Q: The target is a phage protein from Staphylococcus: MNCQTESVVRLCVRYAEQLSVFEEFTVLDILGDISVDQISDSTLYYICEKFYLLVLQNNVMGVKIIENNMETVCEVKYKKMF

The starting binder is a nanobody: QVQLVESGGGLVQAGASLRLSCAASGSLSSVTISSAGWYRQAPGKQRELVAAIIWDSDITNYADSVKGRFTISRDRAKNMVYLQMNSLKPEDTAVYYCNFLYRDGDRSLKSWGQGTQVTVSS

Modelled complex:
């Protein structure tokens, strides 16, 4: 497990928790907004998966899944509810 | 590829119970299941989360509308996930879909079943 990758996951969580109420987003949107690029596909999938699991565990304050019918975990859409 | 089949839906009266089952099959020896869940979609509405379970722990999450009435569980040996639905209400009427999140090599993928109809009459 890459410690830098875990730091990116934590940044995504903090970023999502500070979004405006009712804002919709994907993890790819967040990664673009925080200028994370030049990562491998495996690292990208790990970040997307970890974020998804954290939301399922209610560990991302105010964030819920609103679209989950896509094949890949990076395409899951979330919404800031509060 | 992981293939999912739901069963257990039907037409029942309000207050009744149903138990949904979802079986994962396919080439499972090369994949690691991370989580499973149940979603539902009523006509004219978006698909919404009903319940989720983290595969290797007892951590669960439920929609507020079903807390205390529905229970998700899984059988790791059989690659099954279940939804026990008690005290059913007409507003629980929907197509219920199971989903698995799994890792296949370096990729995290989701599989969905084709759905099972639950209809609750008043």
């Amino acid at each position: 497990m890459n410690c830098q990758t875990e730091s990116v996951v934590r940044l995504c969580v903090r970023y999502a928790e500070q979004l405006s109420v009712f804002e919709e987003f994907t993890v790819l949107d967040i990664l673009g907004d925080i200028s994370v690029d030049q990562i491998s596909d495996s690292t990208l999938y790990y970040i997307c998966e970890k974020f998804y699991l954290l939301v399922l565990q209610n560990n991302v304050m105010g964030v819920k899944i609103i679209e989950n019918n896509m094949e890949t975990v990076c395409e899951v859409k979330y919404k800031k509810m509060f | 590829q992981v293939q999912l089949v739901e069963s257990g839906g039907g037409l029942v009266q309000a207050g009744a119970s149903l138990r949904l089952s979802c079986a994962a099959s396919g080439s499972l020896s090369s994949v690691t299941i991370s989580s499973a869940g149940w979603y539902r979609q009523a006509p004219g509405k978006q698909r919404e989360l009903v319940a989720a379970i983290i595969w290797d722990s007892d951590i669960t999450n439920y929609a507020d509308s079903v807390k205390g009435r529905f229970t998700i569980s899984r059988d790791r040996a059989k690659n099954m996930v279940y939804l026990q639905m008690n005290s059913l209400k007409p507003e629980d009427t929907a197509v219920y879909y199971c989903n698995f999140l799994y890792r296949d090599g370096d990729r995290s993928l989701k599989s969905w079943g084709q759905g099972t109809q639950v209809t609750v009459s008043s």

All structures and binding effects discussed here are computed, not measured.

Numbering sequentially along each chain, the first variant combines Asn99Gln, Leu101Val and Ser108Arg in the binder's CDR3. Asn99 grazes target Tyr52 and Asn68, Leu101 rests against target Tyr52, Leu53 and Val73, and Ser108 contacts target Val73 and hydrogen-bonds to target Glu49. Is it worth it?

A: Probably not; binding is predicted to fall. No reliable pose emerges, and no single edit can be blamed. The starting nanobody remains the working design.

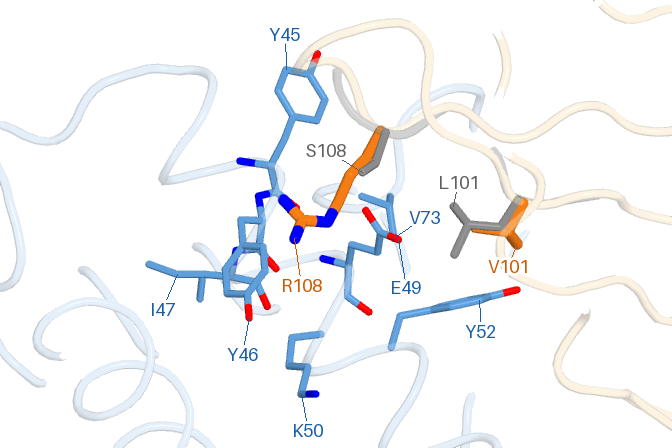
Ser108Arg and Leu101Val are laid onto the earlier pose near target Glu49, Tyr52 and Val73, with old side chains gray, new ones orange and target residues blue. Only one of the repeated predictions is pictured each time, with dashes for its possible hydrogen bonds; only those that persist from model to model count as bonds in the text.

Q: Next come Ser35Trp in CDR1, Ala52Phe in CDR2 and Lys110Tyr in CDR3. Ser35 brushes target Tyr52, Leu53 and Leu56, and Ala52 meets that same Leu56. Lys110 lies against target Tyr52, Asn68 and Val76 and hydrogen-bonds to the target backbone at Met70, Glu71 and Thr72. What's the effect?

A: Negative, as predicted. The new contacts are uncertain, though large rings replacing two small side chains may crowd target Leu56.

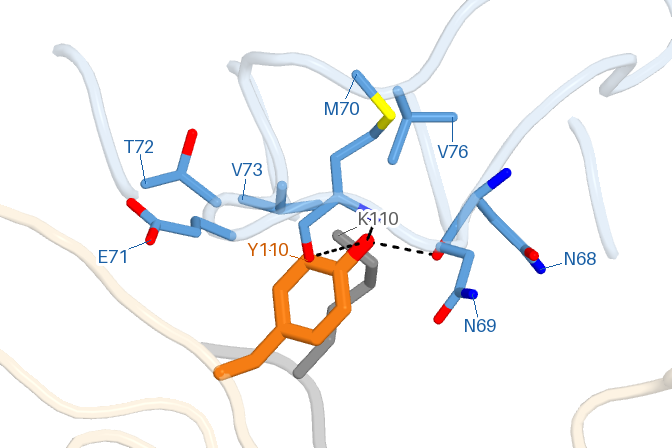
Lys110Tyr is shown beside target Asn68 through Val73, and Val76.

Q: Ile54 in CDR2 touches target Gln57. True or false: with Ile54Arg, plus Leu101His and Lys110Tyr at two positions contacting target Tyr52, the binder no longer binds as well as the working design.

A: True, it is predicted to bind far less well. Its placement is unresolved, but making two hydrophobic contact residues polar may contribute.

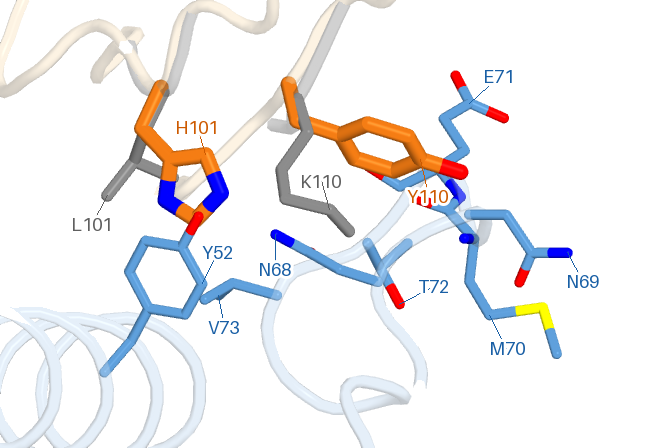
Lys110Tyr and Leu101His are overlaid on the earlier pose near target Tyr52 and Asn68 through Val73.

Q: Does Ser108Arg alone, replacing the serine against target Glu49 and Val73, favor or disfavor binding?

A: It strongly disfavors predicted binding, leaving no dependable pose. Arginine could in principle pair with target Glu49, but is probably too long for this spot.

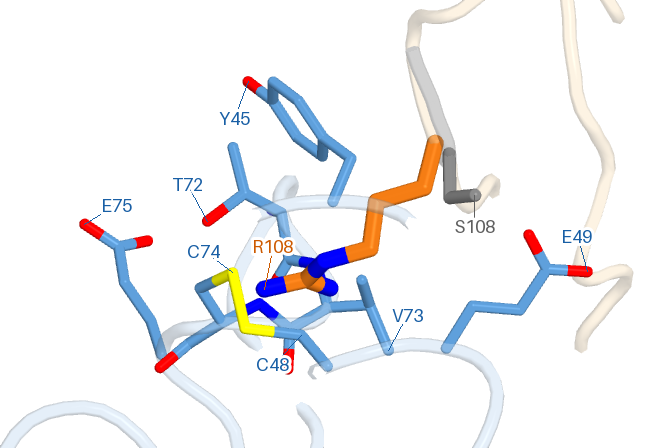
Ser108Arg is laid onto the earlier pose near target Tyr45, Glu49 and Val73.

Q: Ser35Phe and Asn99Val change residues that skim target Tyr52, while Asp106Glu changes a CDR3 contact with target Ser42. Would this variant bind weaker or stronger than the working design?

A: Much weaker, by prediction. Without a trustworthy pose the cause stays open, though bulk at binder position 35 is a suspect.

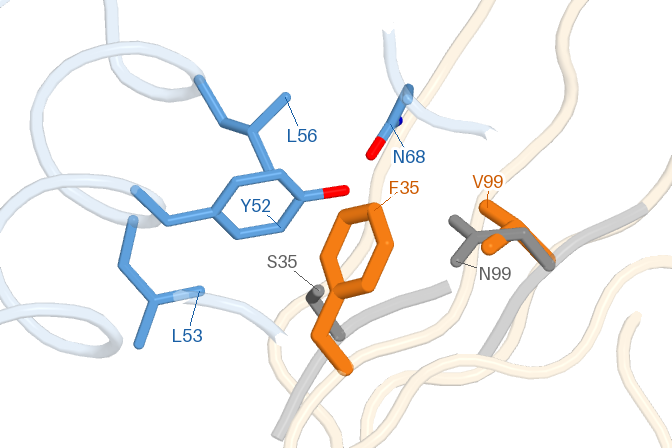
Ser35Phe and Asn99Val appear with target Tyr52, Leu53, Leu56 and Asn68.

Q: Does Asp106Met, at that contact with target Ser42, improve binding?

A: No, it's computed to be roughly neutral and isn't kept. Methionine touches target Asp41 as well as Ser42, and binder Leu109 now reaches target Glu71. The aspartate's charge seems dispensable.

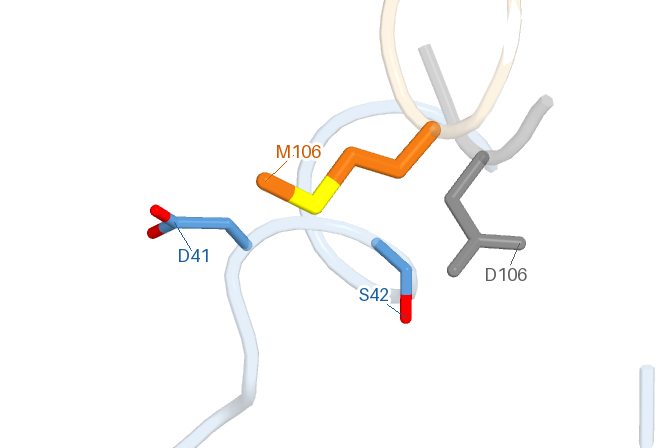
Asp106Met is shown beside target Asp41 and Ser42.

Q: Consider Asp106Glu, Arg107Lys and Ser108Val together. The old residues meet target Ser42, target Tyr45, and target Glu49 and Val73, respectively. Worth it?

A: Probably, yes. A gain in binding is predicted, and all three edits enter the working design. Glu106 and Lys107 keep the old partners. Val108 gives up the hydrogen bond to target Glu49, but nestles against target Tyr45, Glu49 and Val73, with a backbone-to-backbone hydrogen bond to Val73. Compact, hydrophobic valine favors an extended backbone and plausibly suits this site, though its contribution isn't isolated.

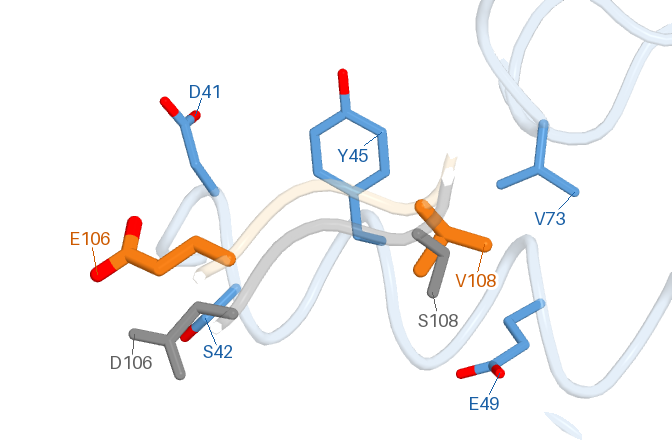
Ser108Val and Asp106Glu appear with target Ser42, Tyr45, Glu49 and Val73.

Q: Thr32 in CDR1 has no lasting contact with the target. What does Thr32Ser do to binding?

A: Nothing, in the predictions. Serine makes no steady contact either, which probably explains it. Threonine stays.

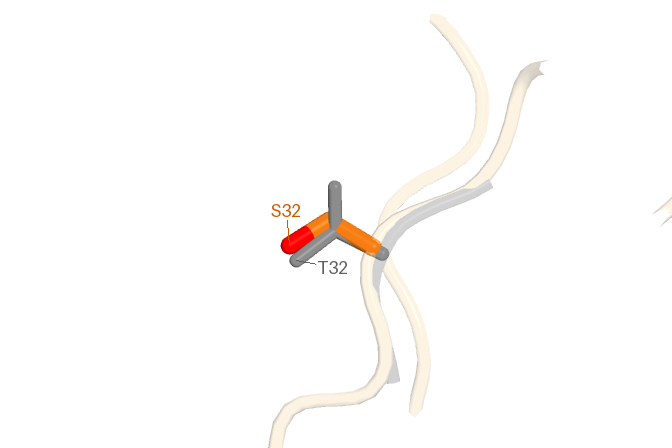
Thr32Ser is shown with no target residue near enough to draw.

Q: Asn61 in CDR2 rests on target Leu56 and hydrogen-bonds to its backbone. True or false: Asn61Phe leaves binding below that of the working design.

A: True, modelled binding is weaker, and the pose is uncertain. A phenylalanine side chain cannot make that hydrogen bond and may not fit.

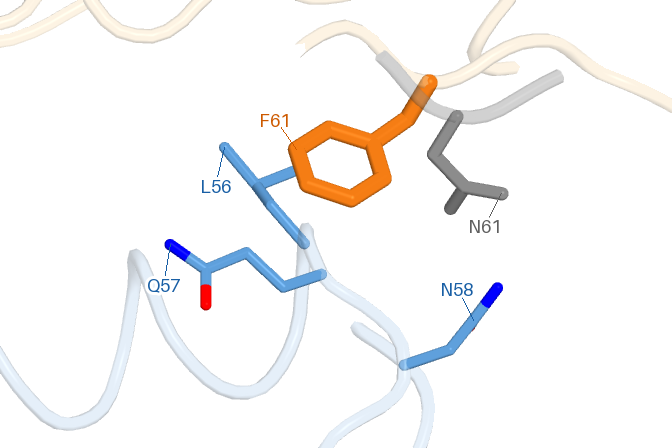
Asn61Phe is shown near target Leu56, Gln57 and Asn58.

Q: Arg103 in CDR3 forms a salt bridge with target Glu49. Does Arg103Gln favor or disfavor binding?

A: It is predicted to disfavor binding heavily, with no clear docking arrangement. Glutamine is polar but shorter and uncharged, so losing the salt bridge is the likely cost.

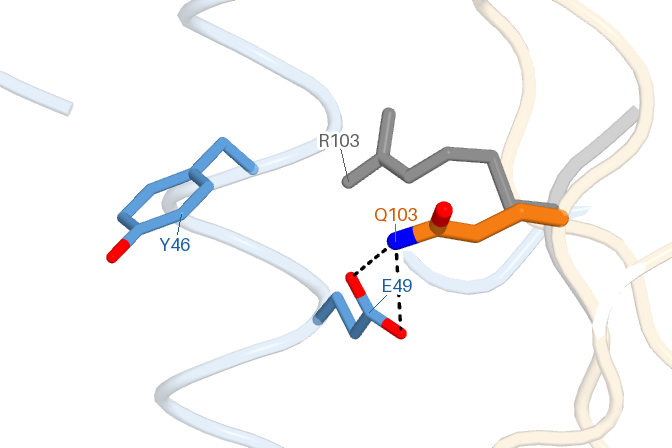
Arg103Gln appears with target Tyr46 and Glu49.

Q: Would Ser35Leu, where serine lightly touches target Tyr52, Leu53 and Leu56, make binding weaker or stronger?

A: Far weaker is the expectation, and the binder can't be placed reliably. Despite those hydrophobic neighbors, there may be room only for a small side chain.

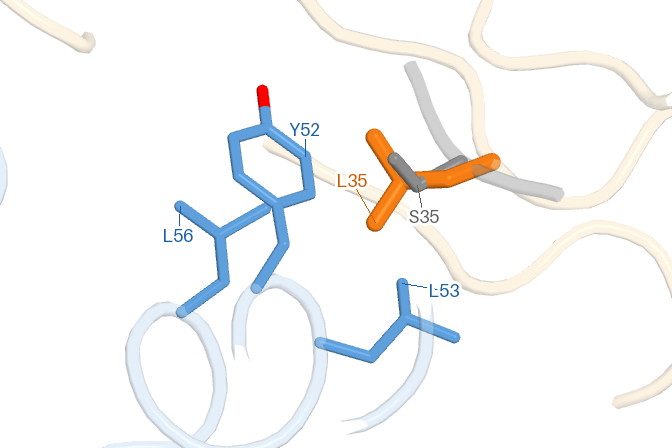
Ser35Leu is shown with target Tyr52, Leu53 and Leu56.

Q: Binder Val108 sits against target Tyr45, Glu49 and Val73. Does Val108Arg improve binding?

A: No, it makes predicted binding much worse, with no settled pose. Arginine fares badly whether it replaces serine or valine, suggesting limited space.

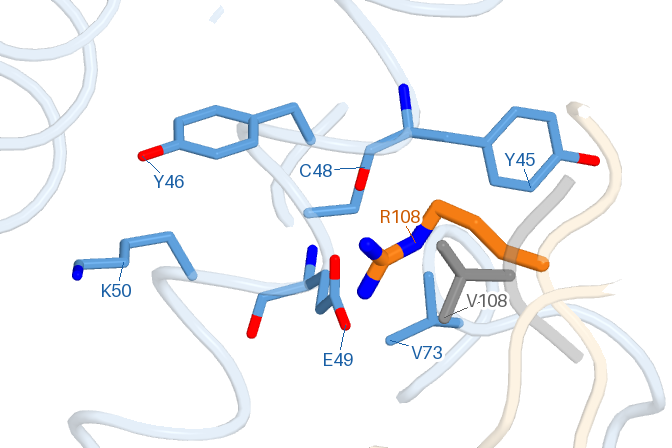
Val108Arg is overlaid on the earlier pose near target Tyr45, Glu49 and Val73.

Q: Take Ser35Asp, Ile54Thr and Lys110Gln together. The old residues adjoin target Leu56, Gln57 and the Met70 to Thr72 loop, respectively. Is that worthwhile?

A: Probably not; a drop in binding is predicted. The contacts are unresolved and the edits can't be separated, though a charge at binder position 35 may sit poorly among hydrophobic neighbors.

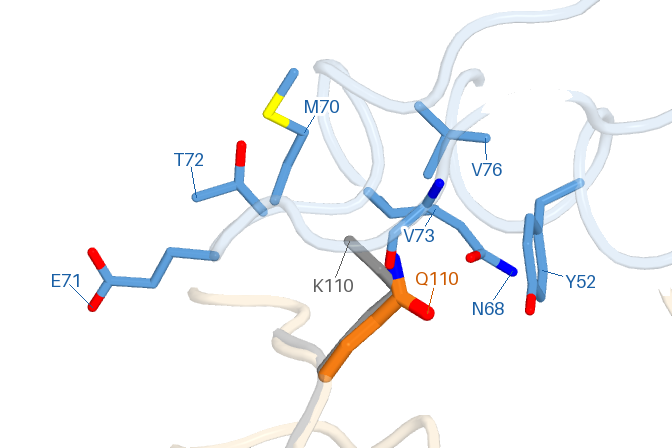
Lys110Gln appears with target Tyr52, Asn68, Met70 through Val73, and Val76.

Q: What's the effect of Arg103Met, at the salt bridge with target Glu49?

A: Strongly negative, as computed, with no convincing pose. Methionine is long and flexible but neutral, so, like the glutamine variant, it points to a need for positive charge.

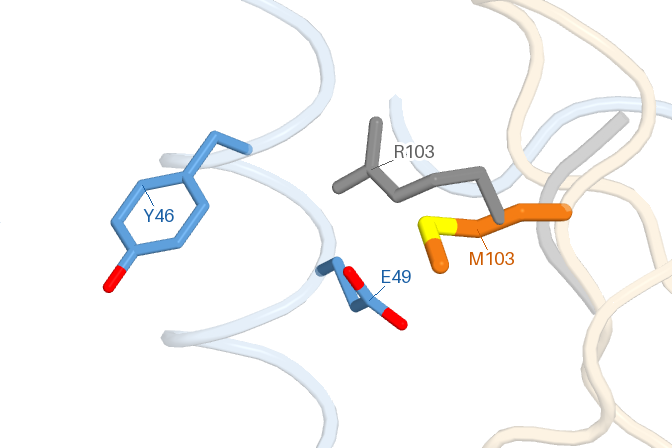
Arg103Met is shown near target Tyr46 and Glu49.

Q: Binder Lys107 leans on target Tyr45. True or false: Lys107Pro binds less well than the working design.

A: True, according to the prediction. Proline still touches target Tyr45, so the contacts don't explain the loss. Its rigid ring may constrain CDR3 unfavorably.

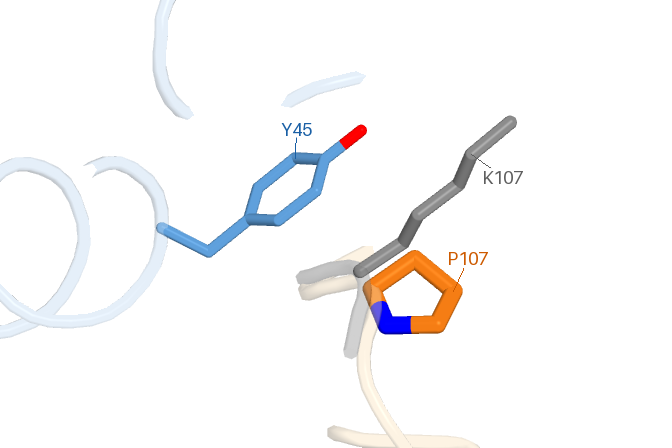
Lys107Pro is shown beside target Tyr45.

Q: Binder Lys110 contacts target Tyr52, Asn68 and Val76 and hydrogen-bonds to the target backbone from Met70 to Thr72. Does Lys110Phe favor or disfavor binding?

A: It greatly favors predicted binding and joins the working design. Phenylalanine loses the hydrogen bonds to target Met70 and Thr72 but keeps the backbone pairing with Glu71, and it fits against target Tyr52, Asn68, Met70 through Val73, and Val76. Framework Trp112 of the binder shifts its hydrogen bond from the backbone of target Asn68 to that of Met70.

The ring probably fills a partly hydrophobic pocket without the cost of burying a charge. The similar tyrosine appears here only alongside other edits, so its own effect is unknown.

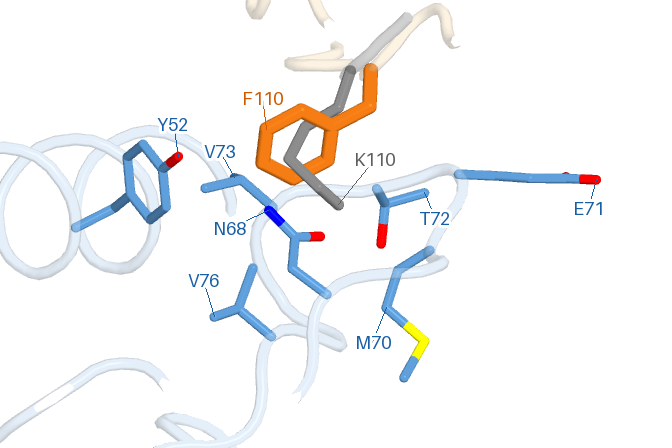
Lys110Phe appears among target Tyr52, Asn68, Met70 through Val73, and Val76.

Q: Ser34 in CDR1 hydrogen-bonds to target Glu49, binder Ile54 meets target Gln57, and binder Leu101 lies against target Tyr52 and Val73. Would Ser34Thr, Ile54Leu and Leu101Phe together bind weaker or stronger?

A: Much weaker, the prediction says, so none is kept. Thr34 loses the hydrogen bond and only grazes target Glu49, while Leu54 just brushes target Leu53 and Gln57. Phe101 touches target Glu49, Tyr52, Leu53 and Val73. Its larger ring might wedge the neighboring contacts apart, but any of these edits could be responsible.

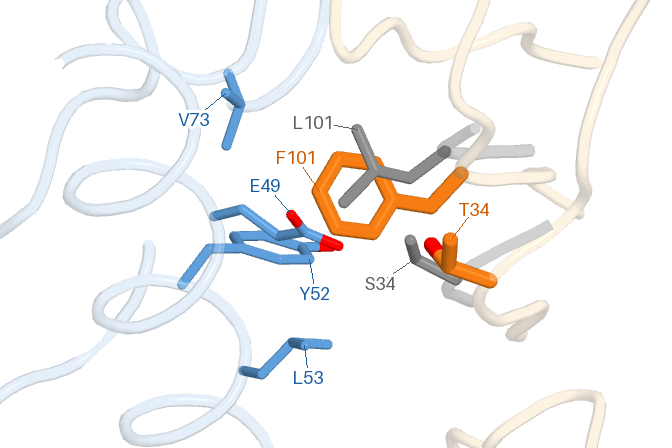
Leu101Phe and Ser34Thr are shown with target Glu49, Tyr52, Leu53 and Val73.

Q: Which design comes out best overall?

A: The one carrying Asp106Glu, Arg107Lys, Ser108Val and Lys110Phe, predicted to bind far better than the start through a confidently modelled interface: QVQLVESGGGLVQAGASLRLSCAASGSLSSVTISSAGWYRQAPGKQRELVAAIIWDSDITNYADSVKGRFTISRDRAKNMVYLQMNSLKPEDTAVYYCNFLYRDGEKVLFSWGQGTQVTVSS

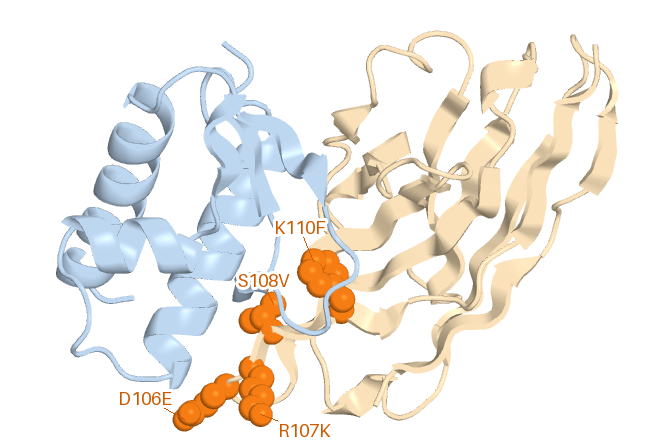
The whole final complex shows the target in pale blue and the binder in pale orange, with side chains that differ from the start as orange spheres.

Q: What does this target want from a binder?

A: The predictions favor a CDR3 with phenylalanine at 110, between target Tyr52 and the loop around Glu71, and arginine at 103, paired with target Glu49. They also favor a compact residue at 108 against target Tyr45 and Val73, with valine supported as part of a combined change.

Elsewhere on the binder, they favor keeping Ser35 small and Asn61 able to hydrogen-bond. Ser34, Ile54 and Leu101 also seem worth keeping, though that evidence comes from combined edits. Framework Tyr39 and Trp112 contact target Asn68 but are untested, while binder positions 32 and 106 show some tolerance.

The predictions argue against arginine at 108, bulk at 35, phenylalanine at 61, a neutral residue at 103 and proline at 107.